User: The target is a 4'-phosphopantetheinyl transferase superfamily protein from Actinomycetota.

Target sequence: MRDVLARTPGMIDRLFCSGEQAYAETSADPARPYAARFAAKEAVLKSLGLGLGGMRFTEIEVVRFADGHPELVLHGEAADVAKTHGAGRFLISLSHTDTLAQAMVVALAS

Starting antibody Fv, numbered sequentially along each chain: VH: QVQLVQSGAEVKKPGSSVKVSCKASGGTLSEHFVSWVRQAPGQGLEWMGRILQIFGSINYAQKFQGRVTITADKSTSTAYMELSSLRSEDTAVYYCARSDFWDLLIDENKEYWGQGTLVTVSS VL: DIQMTQSPSSVSASVGDRVTITCRASQGIGRNLAWYQQTPGKAPKLLIYAASNLASGVPSRFSGSGSGTDFTLTISSLQPEDFATYYCQQLLSDLLTFGPGTKVDIK

Advisor: All structures and binding effects discussed here are inferred by computation, not observed in experiments.

User: What does heavy I106P do? I106, in CDR-H3, has no stable contact with the target.

Advisor: The variant is an equally good predicted binder, so the starting design remains the running best. Proline makes no stable contact either. Heavy D107 loses its salt bridge to target R14, with no evident net cost.

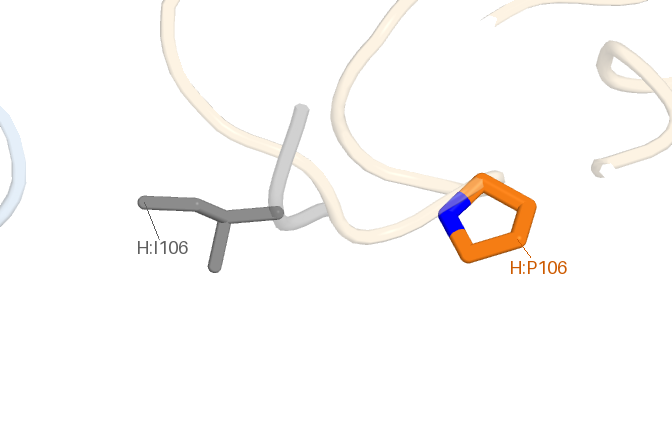
Heavy I106P with the poses overlaid and no target residue near enough to draw; close-ups show old side chains in gray, new ones in orange and target residues in blue. These views use one predicted model apiece and draw its polar contacts as dashes; the description keeps to bonds found in a majority of the models.

User: What about heavy N59E and F101L with light D94F? N59 grazes target E42 and K46, F101 has no lasting contact, and D94 skims target K46 and L50 through L52.

Advisor: This is a better predicted binder and becomes the running best. Light F94 rests against target L45, K46, L50 and G51, a largely greasy patch that probably suits a ring better than a carboxylate. Heavy E59 forms a salt bridge with K46, though it sits near the like charge of E42, and L101 stays uninvolved. The individual contributions cannot be separated here.

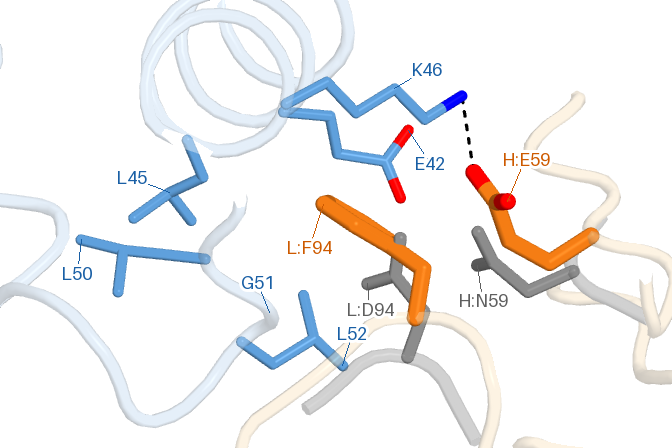
Light D94F and heavy N59E beside target E42, L45, K46 and L50 through L52.

User: And heavy R50Y with light S93G? R50 has a salt bridge to target E42, while S93 brushes target L50 and G51.

Advisor: The pair gives a better predicted binder, and both are carried forward. Heavy Y50 gives up the salt bridge and leans on target L52. Light L91 and L92 gain backbone hydrogen bonds to target G53 and L52, respectively. Glycine may let CDR-L3 fit this target loop more closely, though either substitution could be responsible.

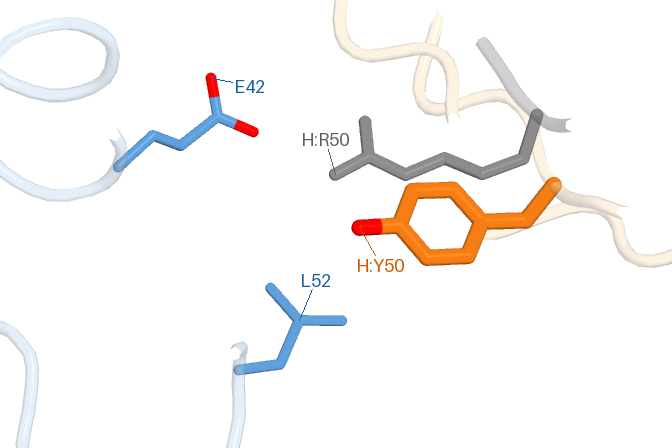
Heavy R50Y with target E42 and L52.

User: Heavy F55 sits against target L15, F16, Y34, A35 and F38. How does F55H fare?

Advisor: It is a far poorer predicted binder, with no reliable placement on the target. Histidine is smaller and more polar, so it likely cannot replace phenylalanine in this hydrophobic pocket.

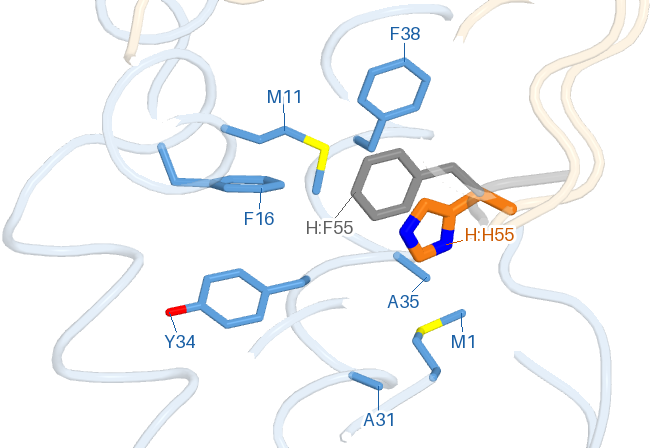
Heavy F55H overlaid on the earlier pose, near target M11, F16, Y34, A35 and F38.

User: What happens with light F94V? F94 touches target E42, L45, K46 and L50 through L52.

Advisor: That makes a much poorer predicted binder. Valine reaches only target G49 and L50, and light N32 loses its hold on target G53. A greasy side chain is apparently not enough, and the ring's reach seems to matter.

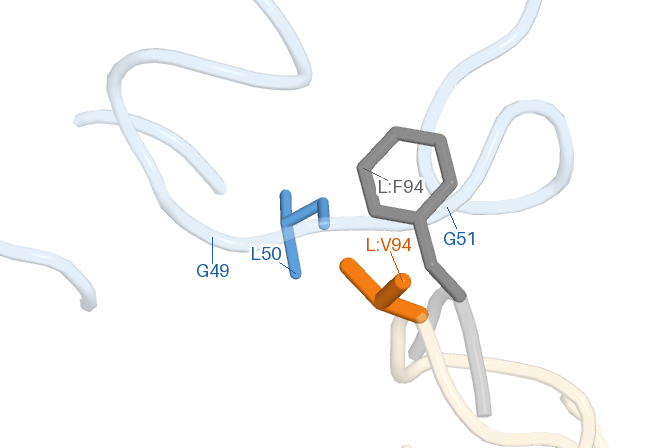
Light F94V with the poses overlaid, beside target G49, L50 and G51.

User: How about heavy F33V with light L91Y? F33 lies against target L52, and the L91 backbone hydrogen-bonds to target G53.

Advisor: The result is a poorer predicted binder. Both new residues only graze those partners, and light N32 lets go of G53. Heavy L104 picks up target L52 and F57, but that seemingly fails to make up for the looser grip on the loop.

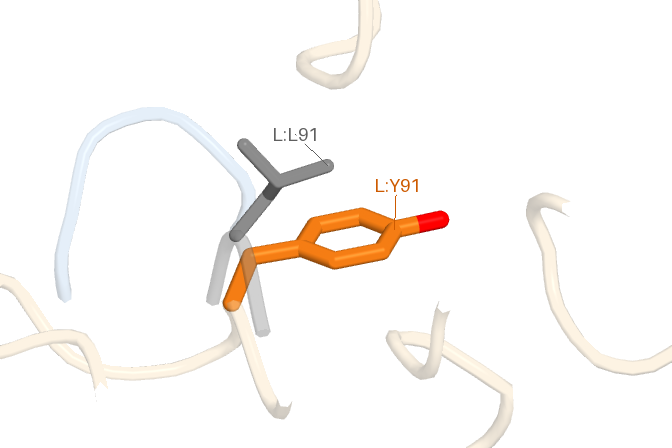
Light L91Y, with no target residue near enough to draw.

User: Consider heavy S30V and L52E with light F94Y. S30 skims target V4 and R7, heavy L52 meets target F38, and F94 covers the patch around target L45.

Advisor: This variant is a far poorer predicted binder, and its position is uncertain. A charge against F38 or an added hydroxyl in the F94 site could be costly, but neither is tested alone.

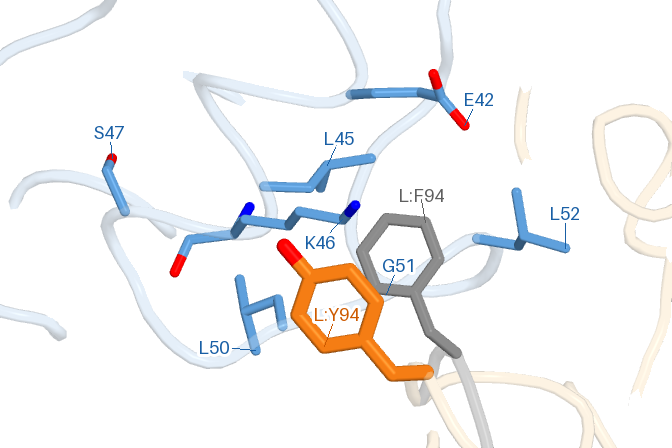
Light F94Y overlaid on the earlier pose, among target E42, L45, K46 and L50 through L52.

User: What of heavy S30I and F33E with light F94L? S30 lightly touches target V4 and R7, while both rings contact target L52.

Advisor: Together they yield a much poorer predicted binder with no dependable binding geometry. Losing both rings around target L52, one of them to a charge, is a plausible cause.

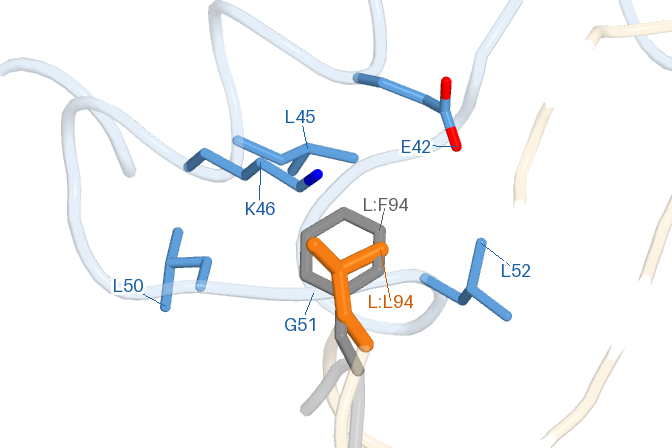
Light F94L overlaid on the earlier pose, near target E42, L45, K46 and L50 through L52.

User: And heavy F33Y with heavy L105Q? F33 rests on target L52, and L105 just reaches target R14.

Advisor: It is neither a better nor a poorer predicted binder, and the running best stands. Y33 keeps the L52 contact, suggesting room for a hydroxyl here, and Q105 is as marginal as the leucine.

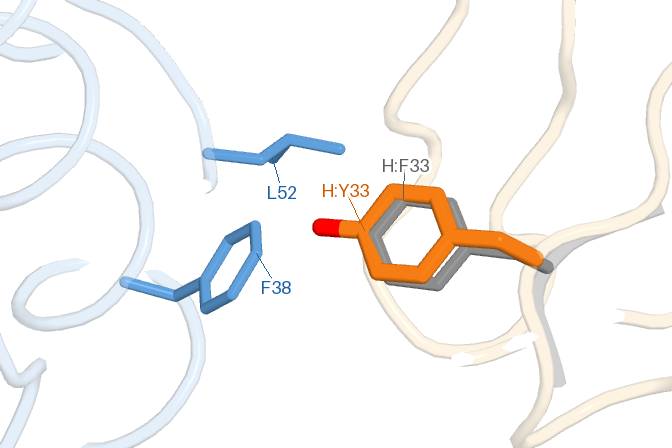
Heavy F33Y with target F38 and L52.

User: What do light G93Y and F94K do? G93 brushes target G51 and L52, and F94 spans the neighboring patch, including target K46.

Advisor: They produce a far poorer predicted binder that finds no convincing pose. Lysine would bring a positive charge near K46 and tyrosine might crowd the loop, though the blame cannot be apportioned.

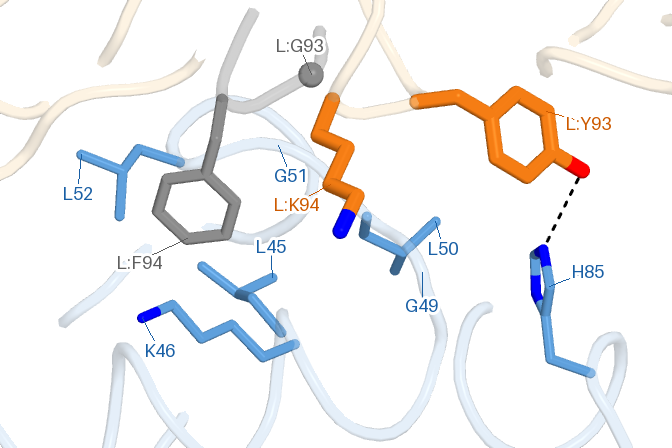
Light F94K and G93Y near target L45, K46 and G49 through L52.

User: How do heavy L52R and I54V fare with light L91T? Heavy L52 touches target F38, I54 meets target M1, V4 and L5, and L91 bonds to the backbone of target G53.

Advisor: This is a much poorer predicted binder, too uncertainly placed to read its contacts. Arginine, like the earlier glutamate, may be unwelcome beside F38, but the other substitutions could contribute.

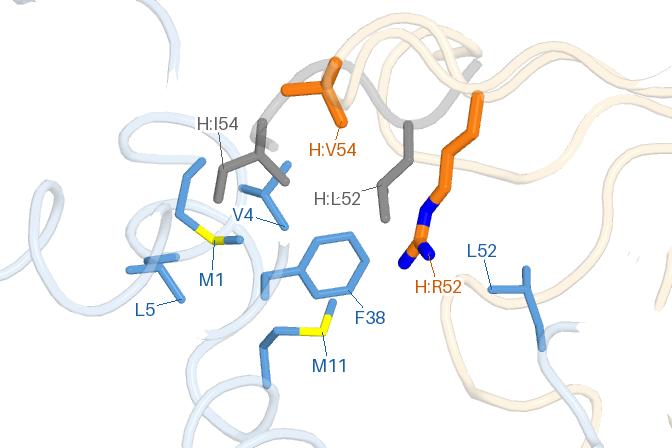
Heavy I54V and L52R near target M1, V4, L5, M11, F38 and L52.

User: Take heavy F33R and I54L with light F94S. Both rings touch target L52, and I54 lies along target M1, V4 and L5.

Advisor: The combination is a far poorer predicted binder, without a trustworthy pose. Polar replacements for both rings probably leave target L52 and its surroundings poorly covered.

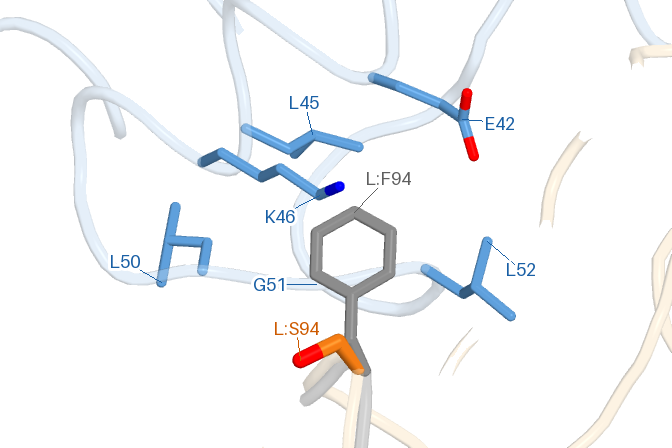
Light F94S overlaid on the earlier pose, near target E42, L45, K46 and L50 through L52.

User: What about heavy I54L and L105Y with light G93T? I54 contacts target M1, V4 and L5, L105 grazes target R14, and G93 skims target G51 and L52.

Advisor: It is a comparable predicted binder, so none is kept. Heavy Y105 lies against target R56 and hydrogen-bonds to target E77. However, heavy L54 only brushes V4, light T93 touches the loop lightly, and light L92 loses its backbone bond to target L52. Gains and losses may cancel.

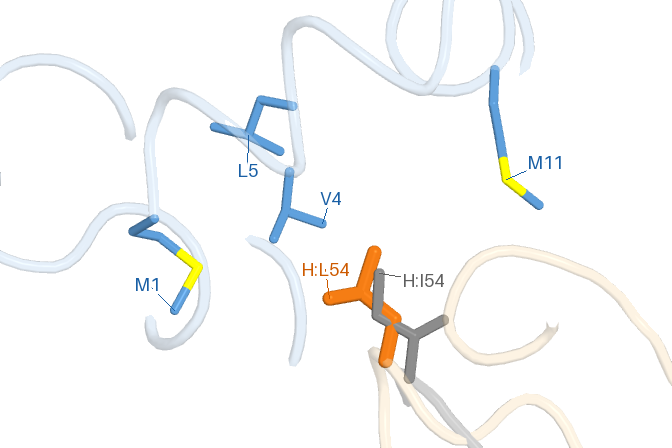
Heavy I54L with target M1, V4, L5 and M11.

User: And heavy L105Y alone, replacing the leucine that grazes target R14?

Advisor: Alone it gives a better predicted binder, the new running best. The ring again meets R56 while its hydroxyl bonds to E77, a pairing that likely explains the gain. Heavy D100 also adds a salt bridge to R14, and light G93 a backbone bond to target L52. This suggests that I54L, G93T or both had masked the benefit.

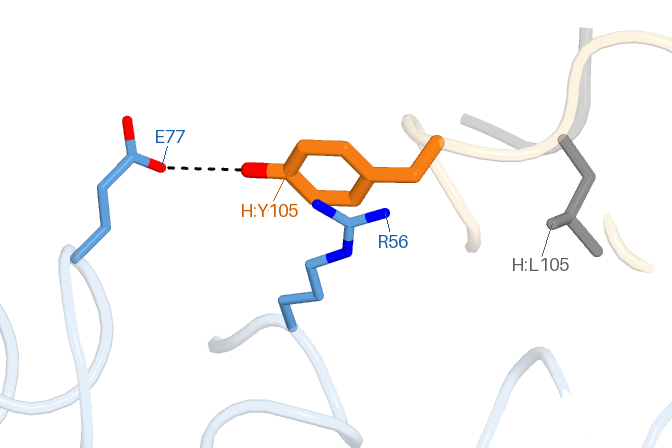
Heavy L105Y with the poses overlaid, beside target R56 and E77.

User: What follows from heavy S57N and D103W? S57 touches target F38 and hydrogen-bonds to target E42, and D103 forms a salt bridge with target R14.

Advisor: A much poorer predicted binder results. N57 keeps the serine's contacts, and W103 reaches target M11, L15 and F38. Yet heavy D100 and D103 both lose their bridges to R14, and heavy Y105 loses its bond to E77. The new hydrophobic contact probably cannot repay those losses, although N57 may share the blame.

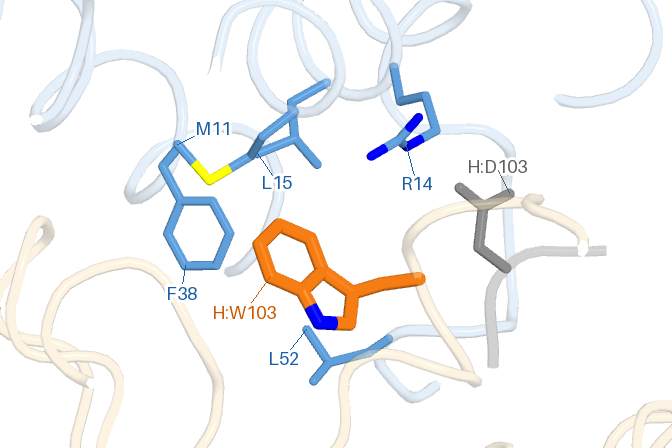
Heavy D103W among target M11, R14, L15, F38 and L52.

User: How about light N32Y with light L92W? N32 touches target G53 and hydrogen-bonds to its backbone, while the L92 backbone bonds to target G51 through G53.

Advisor: This is about as good a predicted binder as the running best, which stays. Y32 touches G53 without the hydrogen bond, while W92 spreads over target L50, G51, G53 and G54 and bonds to the loop's backbone. Heavy D100 and Y105 lose their polar links to target R14 and E77, perhaps offsetting that coverage.

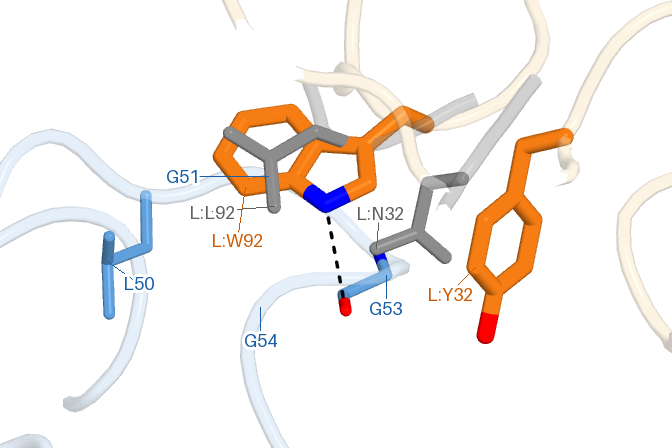
Light L92W and N32Y with target L50, G51, G53 and G54.

User: And light N32Y by itself, in place of the asparagine bonded to target G53?

Advisor: By itself it makes a poorer predicted binder. The G53 hydrogen bond and those same heavy-chain links disappear, despite new contacts with target R7 and M11. Asparagine's amide seems to suit the exposed backbone better, and W92 probably compensated in the paired variant.

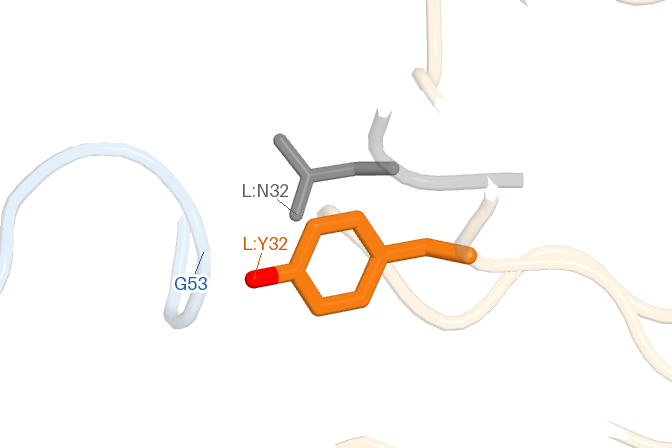
Light N32Y beside target G53.

User: Which design comes out best, and what does this target want?

Advisor: The best carries heavy R50Y, N59E, F101L and L105Y with light S93G and D94F. It is a far better predicted binder than the start, with a confidently modelled interface.

Final sequence: VH: QVQLVQSGAEVKKPGSSVKVSCKASGGTLSEHFVSWVRQAPGQGLEWMGYILQIFGSIEYAQKFQGRVTITADKSTSTAYMELSSLRSEDTAVYYCARSDLWDLYIDENKEYWGQGTLVTVSS VL: DIQMTQSPSSVSASVGDRVTITCRASQGIGRNLAWYQQTPGKAPKLLIYAASNLASGVPSRFSGSGSGTDFTLTISSLQPEDFATYYCQQLLGFLLTFGPGTKVDIK

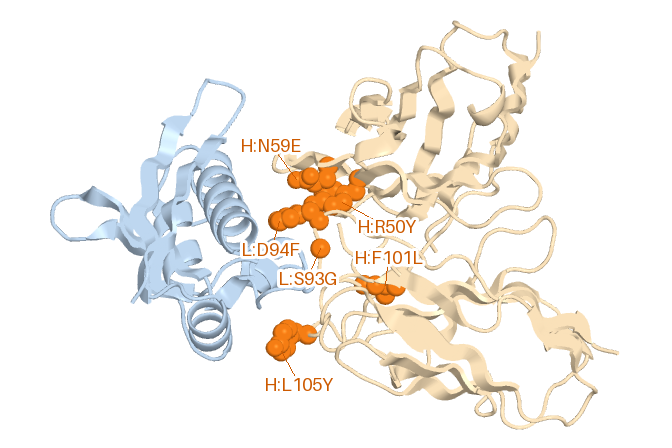
The whole final complex, with the target pale blue, the binder pale orange and side chains that differ from the start as orange spheres.

The predictions favor phenylalanine at heavy 55, in the pocket around target F16, Y34 and F38, and at light 94, against target L45 through L52. They favor aromatic rings at heavy 33 and 50 around target L52, and leucine at heavy 52 against F38, though these rest on combined substitutions. The target's G51 to G53 backbone is best met by a close-fitting CDR-L3, here with glycine at light 93, and by asparagine at light 32.

Around that core, they favor tyrosine at heavy 105 for target R56 and E77, and the best design offers acidic side chains at heavy 100 and 103 for R14 and at heavy 59 for K46. They argue against shrinking either key phenylalanine, putting charges at the hydrophobic contacts, or trading established polar bonds for bulk alone.